Interviewer: How does an antibody grip a largely helical surface where arginines and lysines lie among tyrosines and small nonpolar patches? That is the problem posed by this site on a regulator of polyketide synthase expression from Mycolicibacterium chitae.

The target: MLGPLALDSPEAERLRSTLRAYYACGGSKVAASSTLLVHEKTVAYRLRQASRQLGVSIDDHRVDTEAALSVLSVMR

The starting antibody Fv: VH: EVQLVESGGGLVQPGGSLRLSCAASGYISSDAEINWVRQAPGKGLEWVGRIFPSTGVTQYSGKFKGRFTISADTSKNTAYLQMNSLRAEDTAVYYCARVTDYLDDPDIVWGQGTLVTVSS VL: DIQMTQSPSSLSASVGDRVTITCRSSQSIDVSSFLVSLEWYQQKPGKAPKLLIYKASNLQSGVPSRFSGSGSGTDFTLTISSLQPEDFATYYCFQDGVTTSTFGQGTKVEIK

The two are predicted to dock like this:
């Protein structure tokens, strides 16, 4: 489900943590940026990169993507 | 500032293979992507594909899927385009472009291009 | 892949003219989404392309304000409000999508 975003690397973790915050904030970039303490533009950039590397719209596949992120965090 | 240099172009027979390199002369951000774009003489630009070097994910135009393979070696700051089963219509200048920060401050760096000629 | 069709294929214009180039996509492109982009590039002979516009209407840093972009859905437009000598070039629209990306066939702007 997460494919390349499941990698144990700082780059993949940055994208995963941004996705988690975005989904936890109900799909709000502004709220996610406050949670992550980064600029809203950084959140948008990371979310776009996550979507392109997954090959899907992260807004259209929220349930599956969020579930996979939760599973990965427990296994780690 | 990052500069990109393509290399590996040249004359090749139909049916042959060739590997192009796209070497960066500076640091490549882990968040960057490398795109390959070609342009046949006197023709328009054509997107070939891209790679996200941090994860190795590749994406291709459907036109080139199966014949061309993109890869990267992050330890060398280099991306590659492997071209197989070359045809005359693959004759073109091949560019690589490194892209980061798409939204409010896109950063795109292009190489100078390398010419591939497929001729018997 | 999404197909991008530019119109016209070429045009002749004089310095000072307003020039308009259109680009139509085979599928709707939602540029309000941060996930995709519609871009315009300028290319001069023997040179690599130069980004002018991203997200349909955002001017790239360092690009003169006489360039502007607009459009949504399937119809997009690049406008040069007052053509300058350095603007004679070929212009391409580019759809930067989630899985694949596509250039239009190009529009050559020539001096009259």
């Amino acid at each position: 489900m997460l494919g390349p975003l499941a990698l144990d690397s700082p780059e993949a973790e940055r994208l995963r943590s941004t996705l988690r915050a975005y989904y936890a904030c109900g799909g709000s970039k502004v709220a996610a940026s406050s949670t992550l303490l980064v600029h809203e533009k950084t959140v948008a950039y990371r979310l776009r990169q996550a979507s392109r590397q997954l090959g899907v719209s992260i807004d259209d596949h929220r349930v599956d993507t969020e579930a996979a992120l939760s599973v990965l965090s427990v296994m780690r | 500032e990052v500069q990109l240099v393509e290399s590996g172009g040249g004359l090749v027979q139909p049916g042959g293979s060739l590997r192009l390199s796209c070497a960066a002369s500076g640091y490549i951000s882990s968040d960057a992507e490398i795109n390959w774009v070609r342009q046949a003489p006197g023709k328009g630009l054509e997107w070939v594909g891209r790679i996200f070097p941090s994860t190795g994910v590749t994406q291709y135009s459907g036109k080139f899927k199966g014949r061309f393979t993109i890869s990267a070696d992050t330890s060398k700051n280099t991306a590659y385009l492997q071209m197989n089963s070359l045809r005359a219509e693959d004759t073109a200048v091949y560019y690589c472009a490194r892209v980061t920060d798409y939204l409010d401050d896109p950063d795109i760096v292009w190489g100078q291009g390398t010419l591939v000629t497929v001729s018997s | 892949d999404i197909q991008m069709t530019q119109s016209p294929s070429s045009l002749s214009a004089s310095v000072g003219d307003r020039v308009t180039i259109t680009c139509r996509s085979s599928q709707s492109i939602d540029v309000s989404s941060f996930l995709v982009s519609l871009e315009w590039y300028q290319q001069k002979p023997g040179k690599a392309p130069k980004l002018l516009i991203y997200k349909a209407s955002n001017l790239q840093s360092g690009v003169p304000s006489r360039f502007s972009g607009s459009g949504s859905g399937t119809d997009f437009t690049l406008t040069i409000s007052s053509l300058q000598p350095e603007d004679f070039a070929t212009y391409y629209c580019f759809q930067d999508g989630v899985t694949t990306s596509t250039f239009g066939q190009g529009t050559k702007v020539e001096i009259k």

Designer: Such a surface offers both charges to pair and carbon to bury. All structures and binding changes here are computational predictions, not observations. Numbering runs sequentially along each chain. Antibody residues carry HC or LC, for heavy or light chain, and unlabelled residues are the target's. The template is the best design so far.

Interviewer: The first trial makes T to H at HC position 55 and V to I at LC position 36. Is it predicted to bind more strongly?

Designer: No, it appears to bind more weakly. HC T55, in CDR-H2, rests against P4 and L7 and hydrogen-bonds to Q53, while LC V36, in CDR-L1, grazes R48. Histidine may fit the threonine's niche poorly, but the variant cannot be placed reliably.

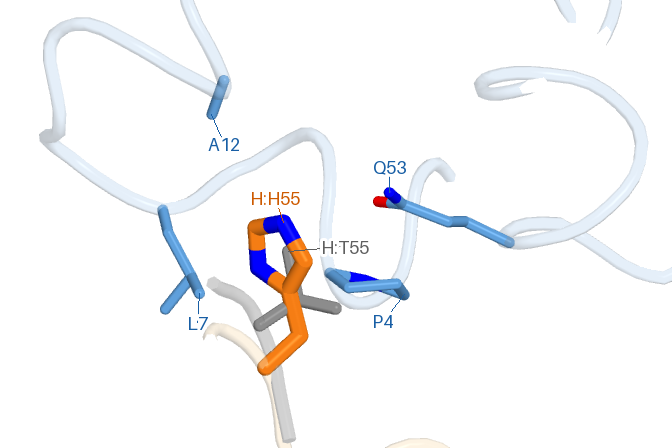
T to H at HC position 55, near P4, L7 and Q53, with old side chains gray, new ones orange and target residues blue. In every panel, a dashed line is a polar contact in that particular model; the discussion ignores those that don't recur across predictions.

Interviewer: Take L to W at LC position 35, G to D at LC position 97 and V to D at LC position 98. Do they enhance binding?

Designer: No, they greatly reduce predicted binding. LC L35, in CDR-L1, touches S57. In CDR-L3, the LC G97 backbone bonds to R52, and LC V98 covers G55 and V56. Bulk or buried charge could disturb these contacts, though no dependable structure emerges to show it.

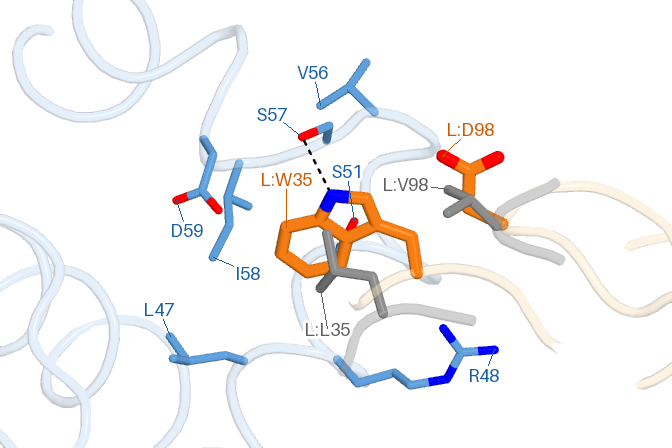
L to W at LC position 35 and V to D at LC position 98, with S51, V56 and S57.

Interviewer: With D to F at HC position 31 and Y to F at HC position 102, is it a stronger binder than the template?

Designer: No, it is predicted to be about equivalent. HC F31, in CDR-H1, keeps the aspartate's packing and backbone bond with Y45 and also reaches R14 and L15. HC F102, in CDR-H3, meets Y45 as the tyrosine does, suggesting the hydroxyl is dispensable.

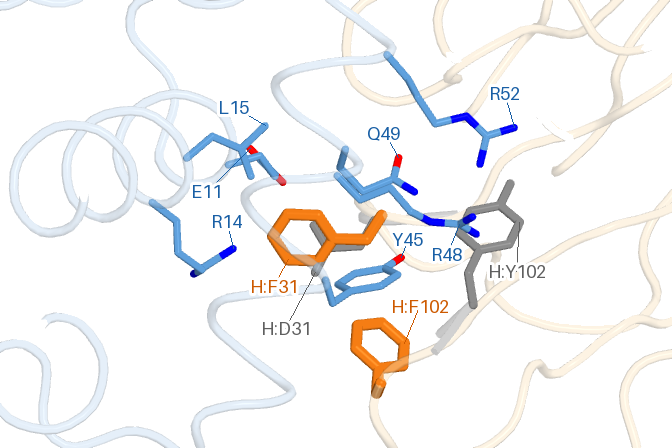
D to F at HC position 31 and Y to F at HC position 102, with R14, L15 and Y45.

Interviewer: Is S to D at HC position 30, with R to K at HC position 50 and F to L at HC position 52, predicted to bind more strongly?

Designer: No, it appears to bind far more weakly. HC S30, in CDR-H1, touches E11, which might repel an aspartate. In CDR-H2, HC R50 lies near the similarly charged R52, and HC F52 covers R52 and Q53. The variant's placement is too uncertain to single out a cause.

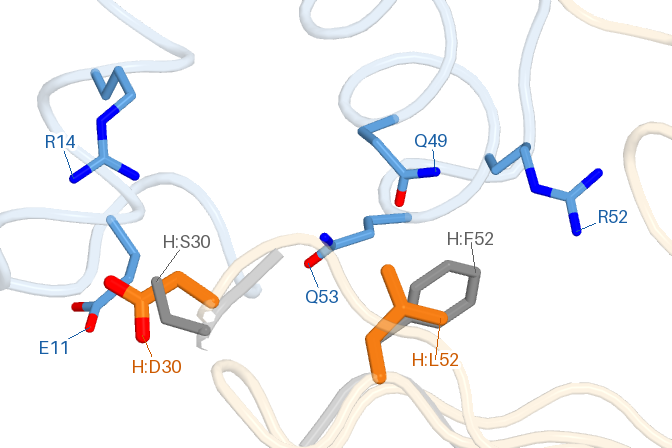
F to L at HC position 52 and S to D at HC position 30, overlaid on the earlier pose near E11, R52 and Q53.

Interviewer: Do D to E at HC position 31, F to N at HC position 52 and L to G at LC position 35 enhance binding?

Designer: Yes, they enhance predicted binding, and this becomes the template. All three positions give up their regular contacts, with Y45, with R52 and Q53, and with S57 respectively. The antibody resettles: LC S32 now bonds to K29 and D59, and HC R50 leans on R52, while HC T55 loses its bond to Q53. Shedding bulk may permit this seating, but no edit is isolated.

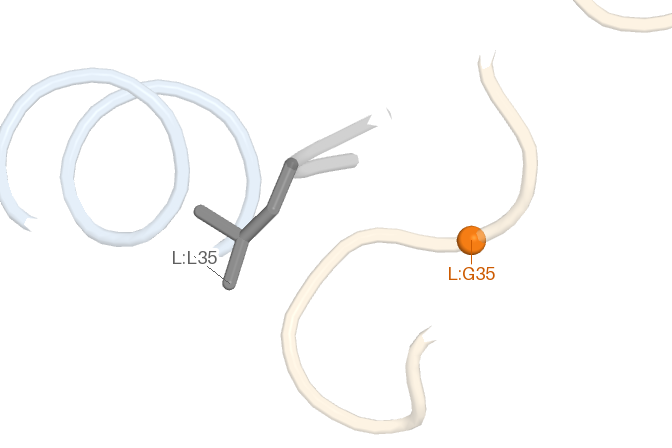
L to G at LC position 35, with the old binder overlaid on the new pose and no target residue near enough to draw.

Interviewer: Do D to F at HC position 101 and S to R at LC position 32 give a stronger binder?

Designer: Yes, stronger by prediction, and both carry forward. In CDR-H3, HC D101 touches Y45, whereas HC F101 spans Y45 and R48, a natural setting for an aromatic ring. In CDR-L1, LC R32 keeps the backbone bond to K29 and trades the serine's bond to D59 for packing there and bonds to the G26 and G27 backbone. Either edit could be responsible.

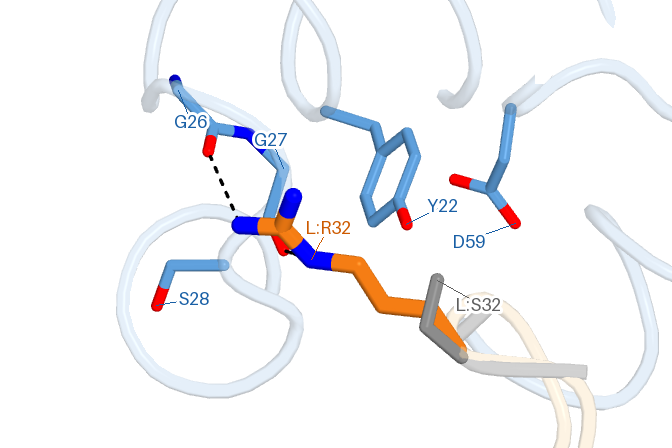
S to R at LC position 32, with G26, G27 and D59.

Interviewer: Is I to V at HC position 108, with V to I at LC position 98, predicted to bind more strongly?

Designer: No, it appears comparable, so neither is kept. HC position 108, in CDR-H3, stays off the target. LC I98 adds S57 to the valine's contacts with S51 and V56, without evident benefit.

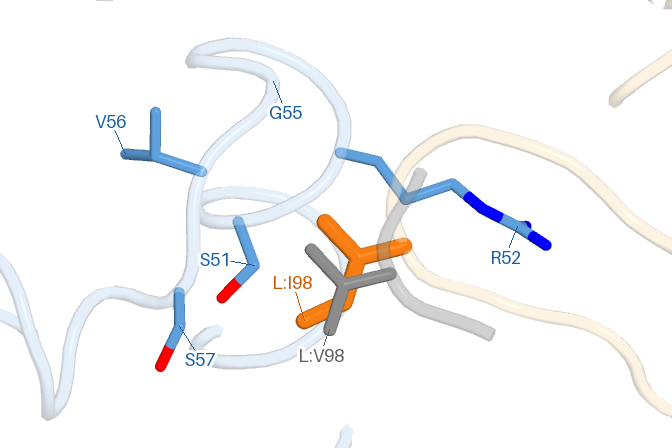
V to I at LC position 98, with S51, V56 and S57.

Interviewer: Does V to I at LC position 98 enhance binding alongside I to T at HC position 28 and N to E at LC position 58?

Designer: Yes, it enhances predicted binding, and all three enter the template. LC I98 again reaches S57. HC position 28, in CDR-H1, and LC position 58, in CDR-L2, make no lasting contact before or after. Meanwhile HC E31 exchanges packing against Y45 for a salt bridge with R14. Given the preceding tie, the other two edits may help indirectly, though the contacts don't show how.

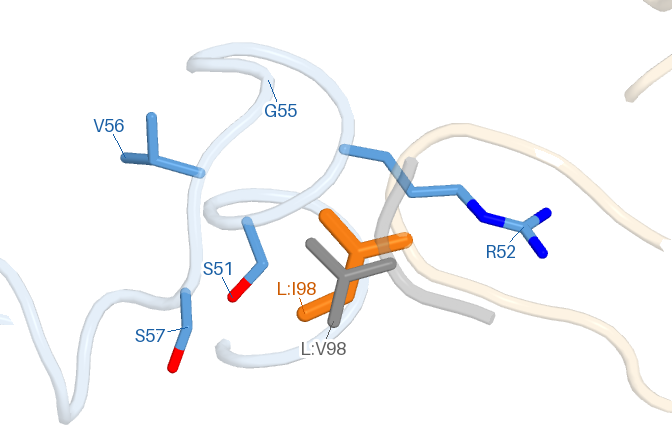
V to I at LC position 98, beside S51, G55, V56 and S57.

Interviewer: With N to D at HC position 52, L to W at HC position 103 and G to L at LC position 97, is it stronger?

Designer: No, weaker in the model. HC position 52 remains marginal, brushing Q49. HC W103, in CDR-H3, loses the leucine's contacts with H39 and K41. LC L97 loses glycine's backbone bond to R52, as does neighbouring LC D96, so this turn may need glycine's flexibility. The R14 salt bridge also disappears.

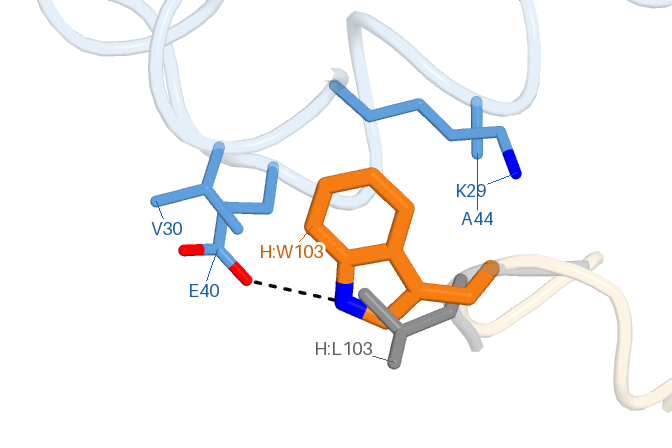
L to W at HC position 103, with the old binder overlaid on the new pose near K29, E40 and A44.

Interviewer: Now D to Y at LC position 30, G to W at LC position 35 and S to D at LC position 101. Is this predicted to bind more strongly?

Designer: No, it appears to bind much more weakly. In CDR-L1, two previously unengaged positions meet the target: LC Y30 skims D60, and LC W35 presses on S51 and S57. LC D101, in CDR-L3, loses the serine's faint touch on R52. The antibody moves, breaking HC E31's bonds to R14 and Y45, perhaps to accommodate the tryptophan.

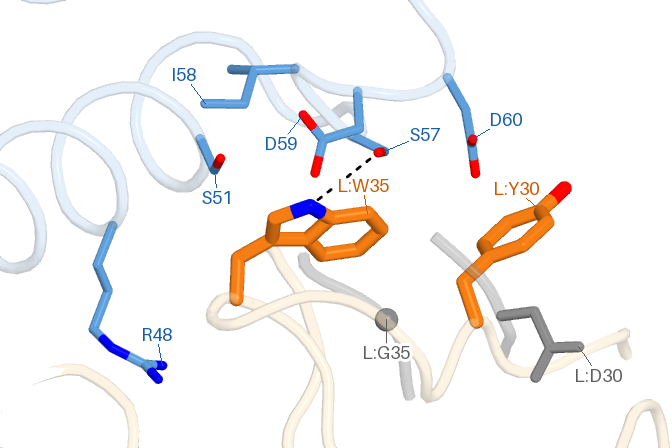
G to W at LC position 35 and D to Y at LC position 30, with the old binder overlaid on the new pose near S51, S57 and D60.

Interviewer: Do E to P at HC position 31, L to Y at HC position 103 and I to E at LC position 98 enhance binding?

Designer: No, they sharply reduce predicted binding. HC P31 touches Y45 but cannot reproduce glutamate's bonds to it and R14. HC Y103 leaves H39 and K41 for E40. LC E98 bonds to the S57 backbone but brings charge against V56, which probably suits a hydrocarbon better. The whole antibody also repositions, so the causes are entangled.

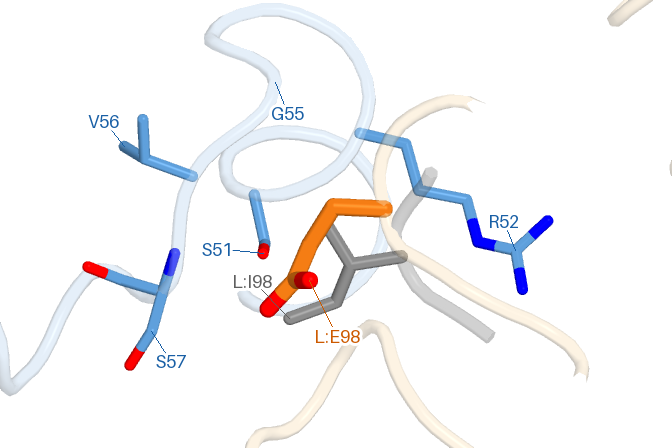
I to E at LC position 98, with S51, G55, V56 and S57.

Interviewer: Do D to E at HC position 105, F to P at LC position 34 and I to V at LC position 98 make a stronger binder?

Designer: No, far weaker by prediction. HC E105, in CDR-H3, loses aspartate's salt bridge with K41. LC P34, in CDR-L1, abandons the ring's contacts with A44 and R48 for L47, I58 and S51, and the antibody reorients. LC V98 still covers S51 and V56 and serves in earlier templates, so the other edits are likelier causes.

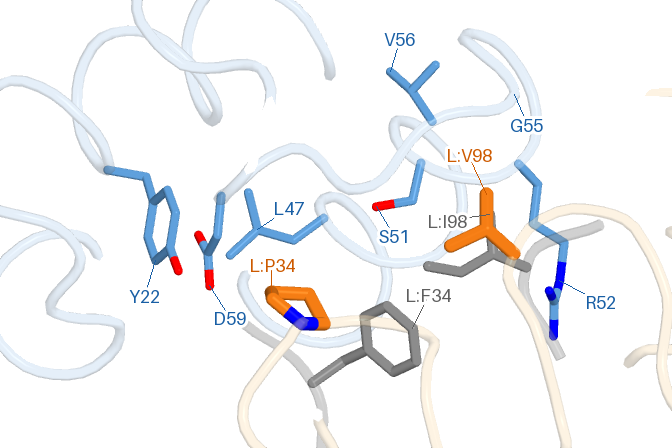
I to V at LC position 98 and F to P at LC position 34, with L47, S51 and V56.

Interviewer: Is F to A at HC position 101, with R to D at LC position 32 and S to W at LC position 101, predicted to bind more strongly?

Designer: No, it appears to bind far more weakly. Alanine removes the ring against Y45 and R48, LC D32 would bring an acid near D59, and tryptophan might crowd R52, which the serine only grazes. These remain guesses, as the model finds no convincing arrangement.

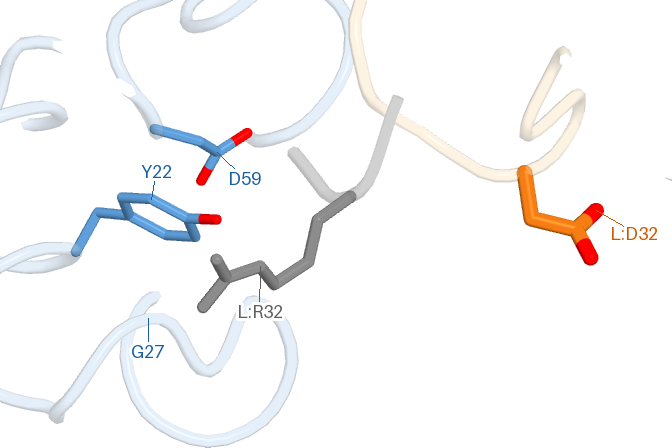
R to D at LC position 32, overlaid on the earlier pose near Y22, G27 and D59.

Interviewer: Do F to I at HC position 101, D to Q at HC position 104 and K to R at LC position 55 enhance binding?

Designer: No, predicted binding is essentially unaltered. HC I101 keeps Y45 but loses R48. HC Q104, in CDR-H3, keeps K41 and swaps Y45 for H39. In CDR-L2, LC K55 sits near the like charge of K41, and arginine only skims that area. Gains elsewhere, including HC E33 bonding to Q49, may offset the losses.

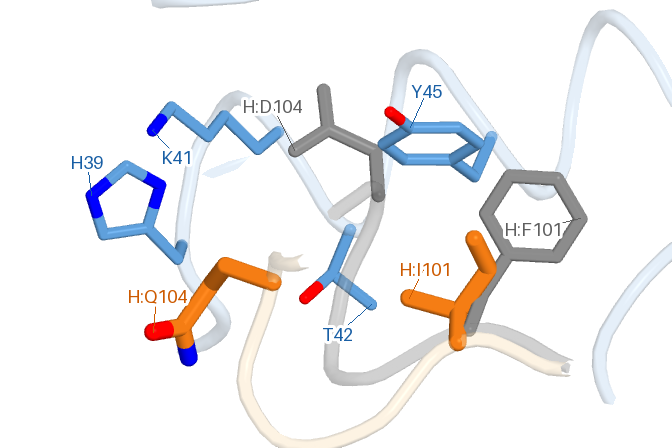
D to Q at HC position 104 and F to I at HC position 101, with the old binder overlaid on the new pose near H39, K41 and Y45.

Interviewer: With T to S at HC position 58 and G to W at LC position 35, is it a stronger binder?

Designer: No, it is predicted to be much weaker. HC position 58, in CDR-H2, stays clear of the target. Unlike glycine, LC W35 contacts R48, S51 and S57 through D59, but the antibody is displaced and HC E31 again loses its bonds to R14 and Y45. Every variant with this tryptophan fares badly, suggesting that it acts as a wedge.

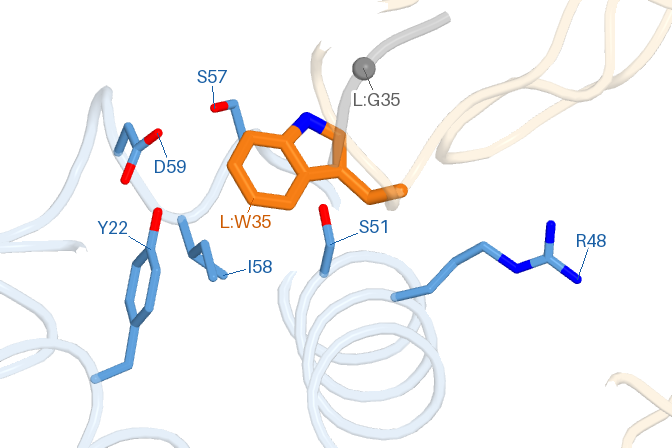
G to W at LC position 35, with the old binder overlaid on the new pose near R48, S51, S57 and D59.

Interviewer: Which design is best overall?

Designer: The template from the eighth trial, predicted to bind far better than the start, with moderate confidence in its interface. It carries HC T28, HC E31, HC N52 and HC F101, plus LC R32, LC G35, LC E58 and LC I98.

Its sequence: VH: EVQLVESGGGLVQPGGSLRLSCAASGYTSSEAEINWVRQAPGKGLEWVGRINPSTGVTQYSGKFKGRFTISADTSKNTAYLQMNSLRAEDTAVYYCARVTFYLDDPDIVWGQGTLVTVSS VL: DIQMTQSPSSLSASVGDRVTITCRSSQSIDVRSFGVSLEWYQQKPGKAPKLLIYKASELQSGVPSRFSGSGSGTDFTLTISSLQPEDFATYYCFQDGITTSTFGQGTKVEIK

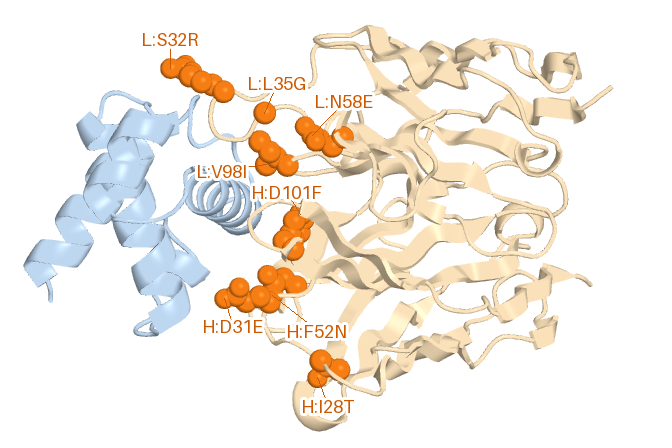
The final complex, with the target pale blue, the binder pale orange and side chains that differ from the start as orange spheres.

Interviewer: So what does this target want?

Designer: The predictions favor acids facing its basic residues: HC E33 at R52, LC D96 at R48 and R52, HC E31 at R14 and HC D105 at K41. They favor nonpolar side chains alongside: phenylalanine or possibly isoleucine at HC position 101 against Y45, LC F34 against A44 and R48, HC L103 by H39 and K41, and isoleucine or valine at LC position 98 against V56. LC R32 and LC S33 hold the edge around K29 and D59, HC T55 rests on P4, and glycine suits LC positions 35 and 97.

They disfavor tryptophan at LC position 35 most clearly. Acids at LC positions 32 and 98, large aromatics at HC position 103 and prolines at HC position 31 or LC position 34 also look unfavorable, though each appears only with other edits.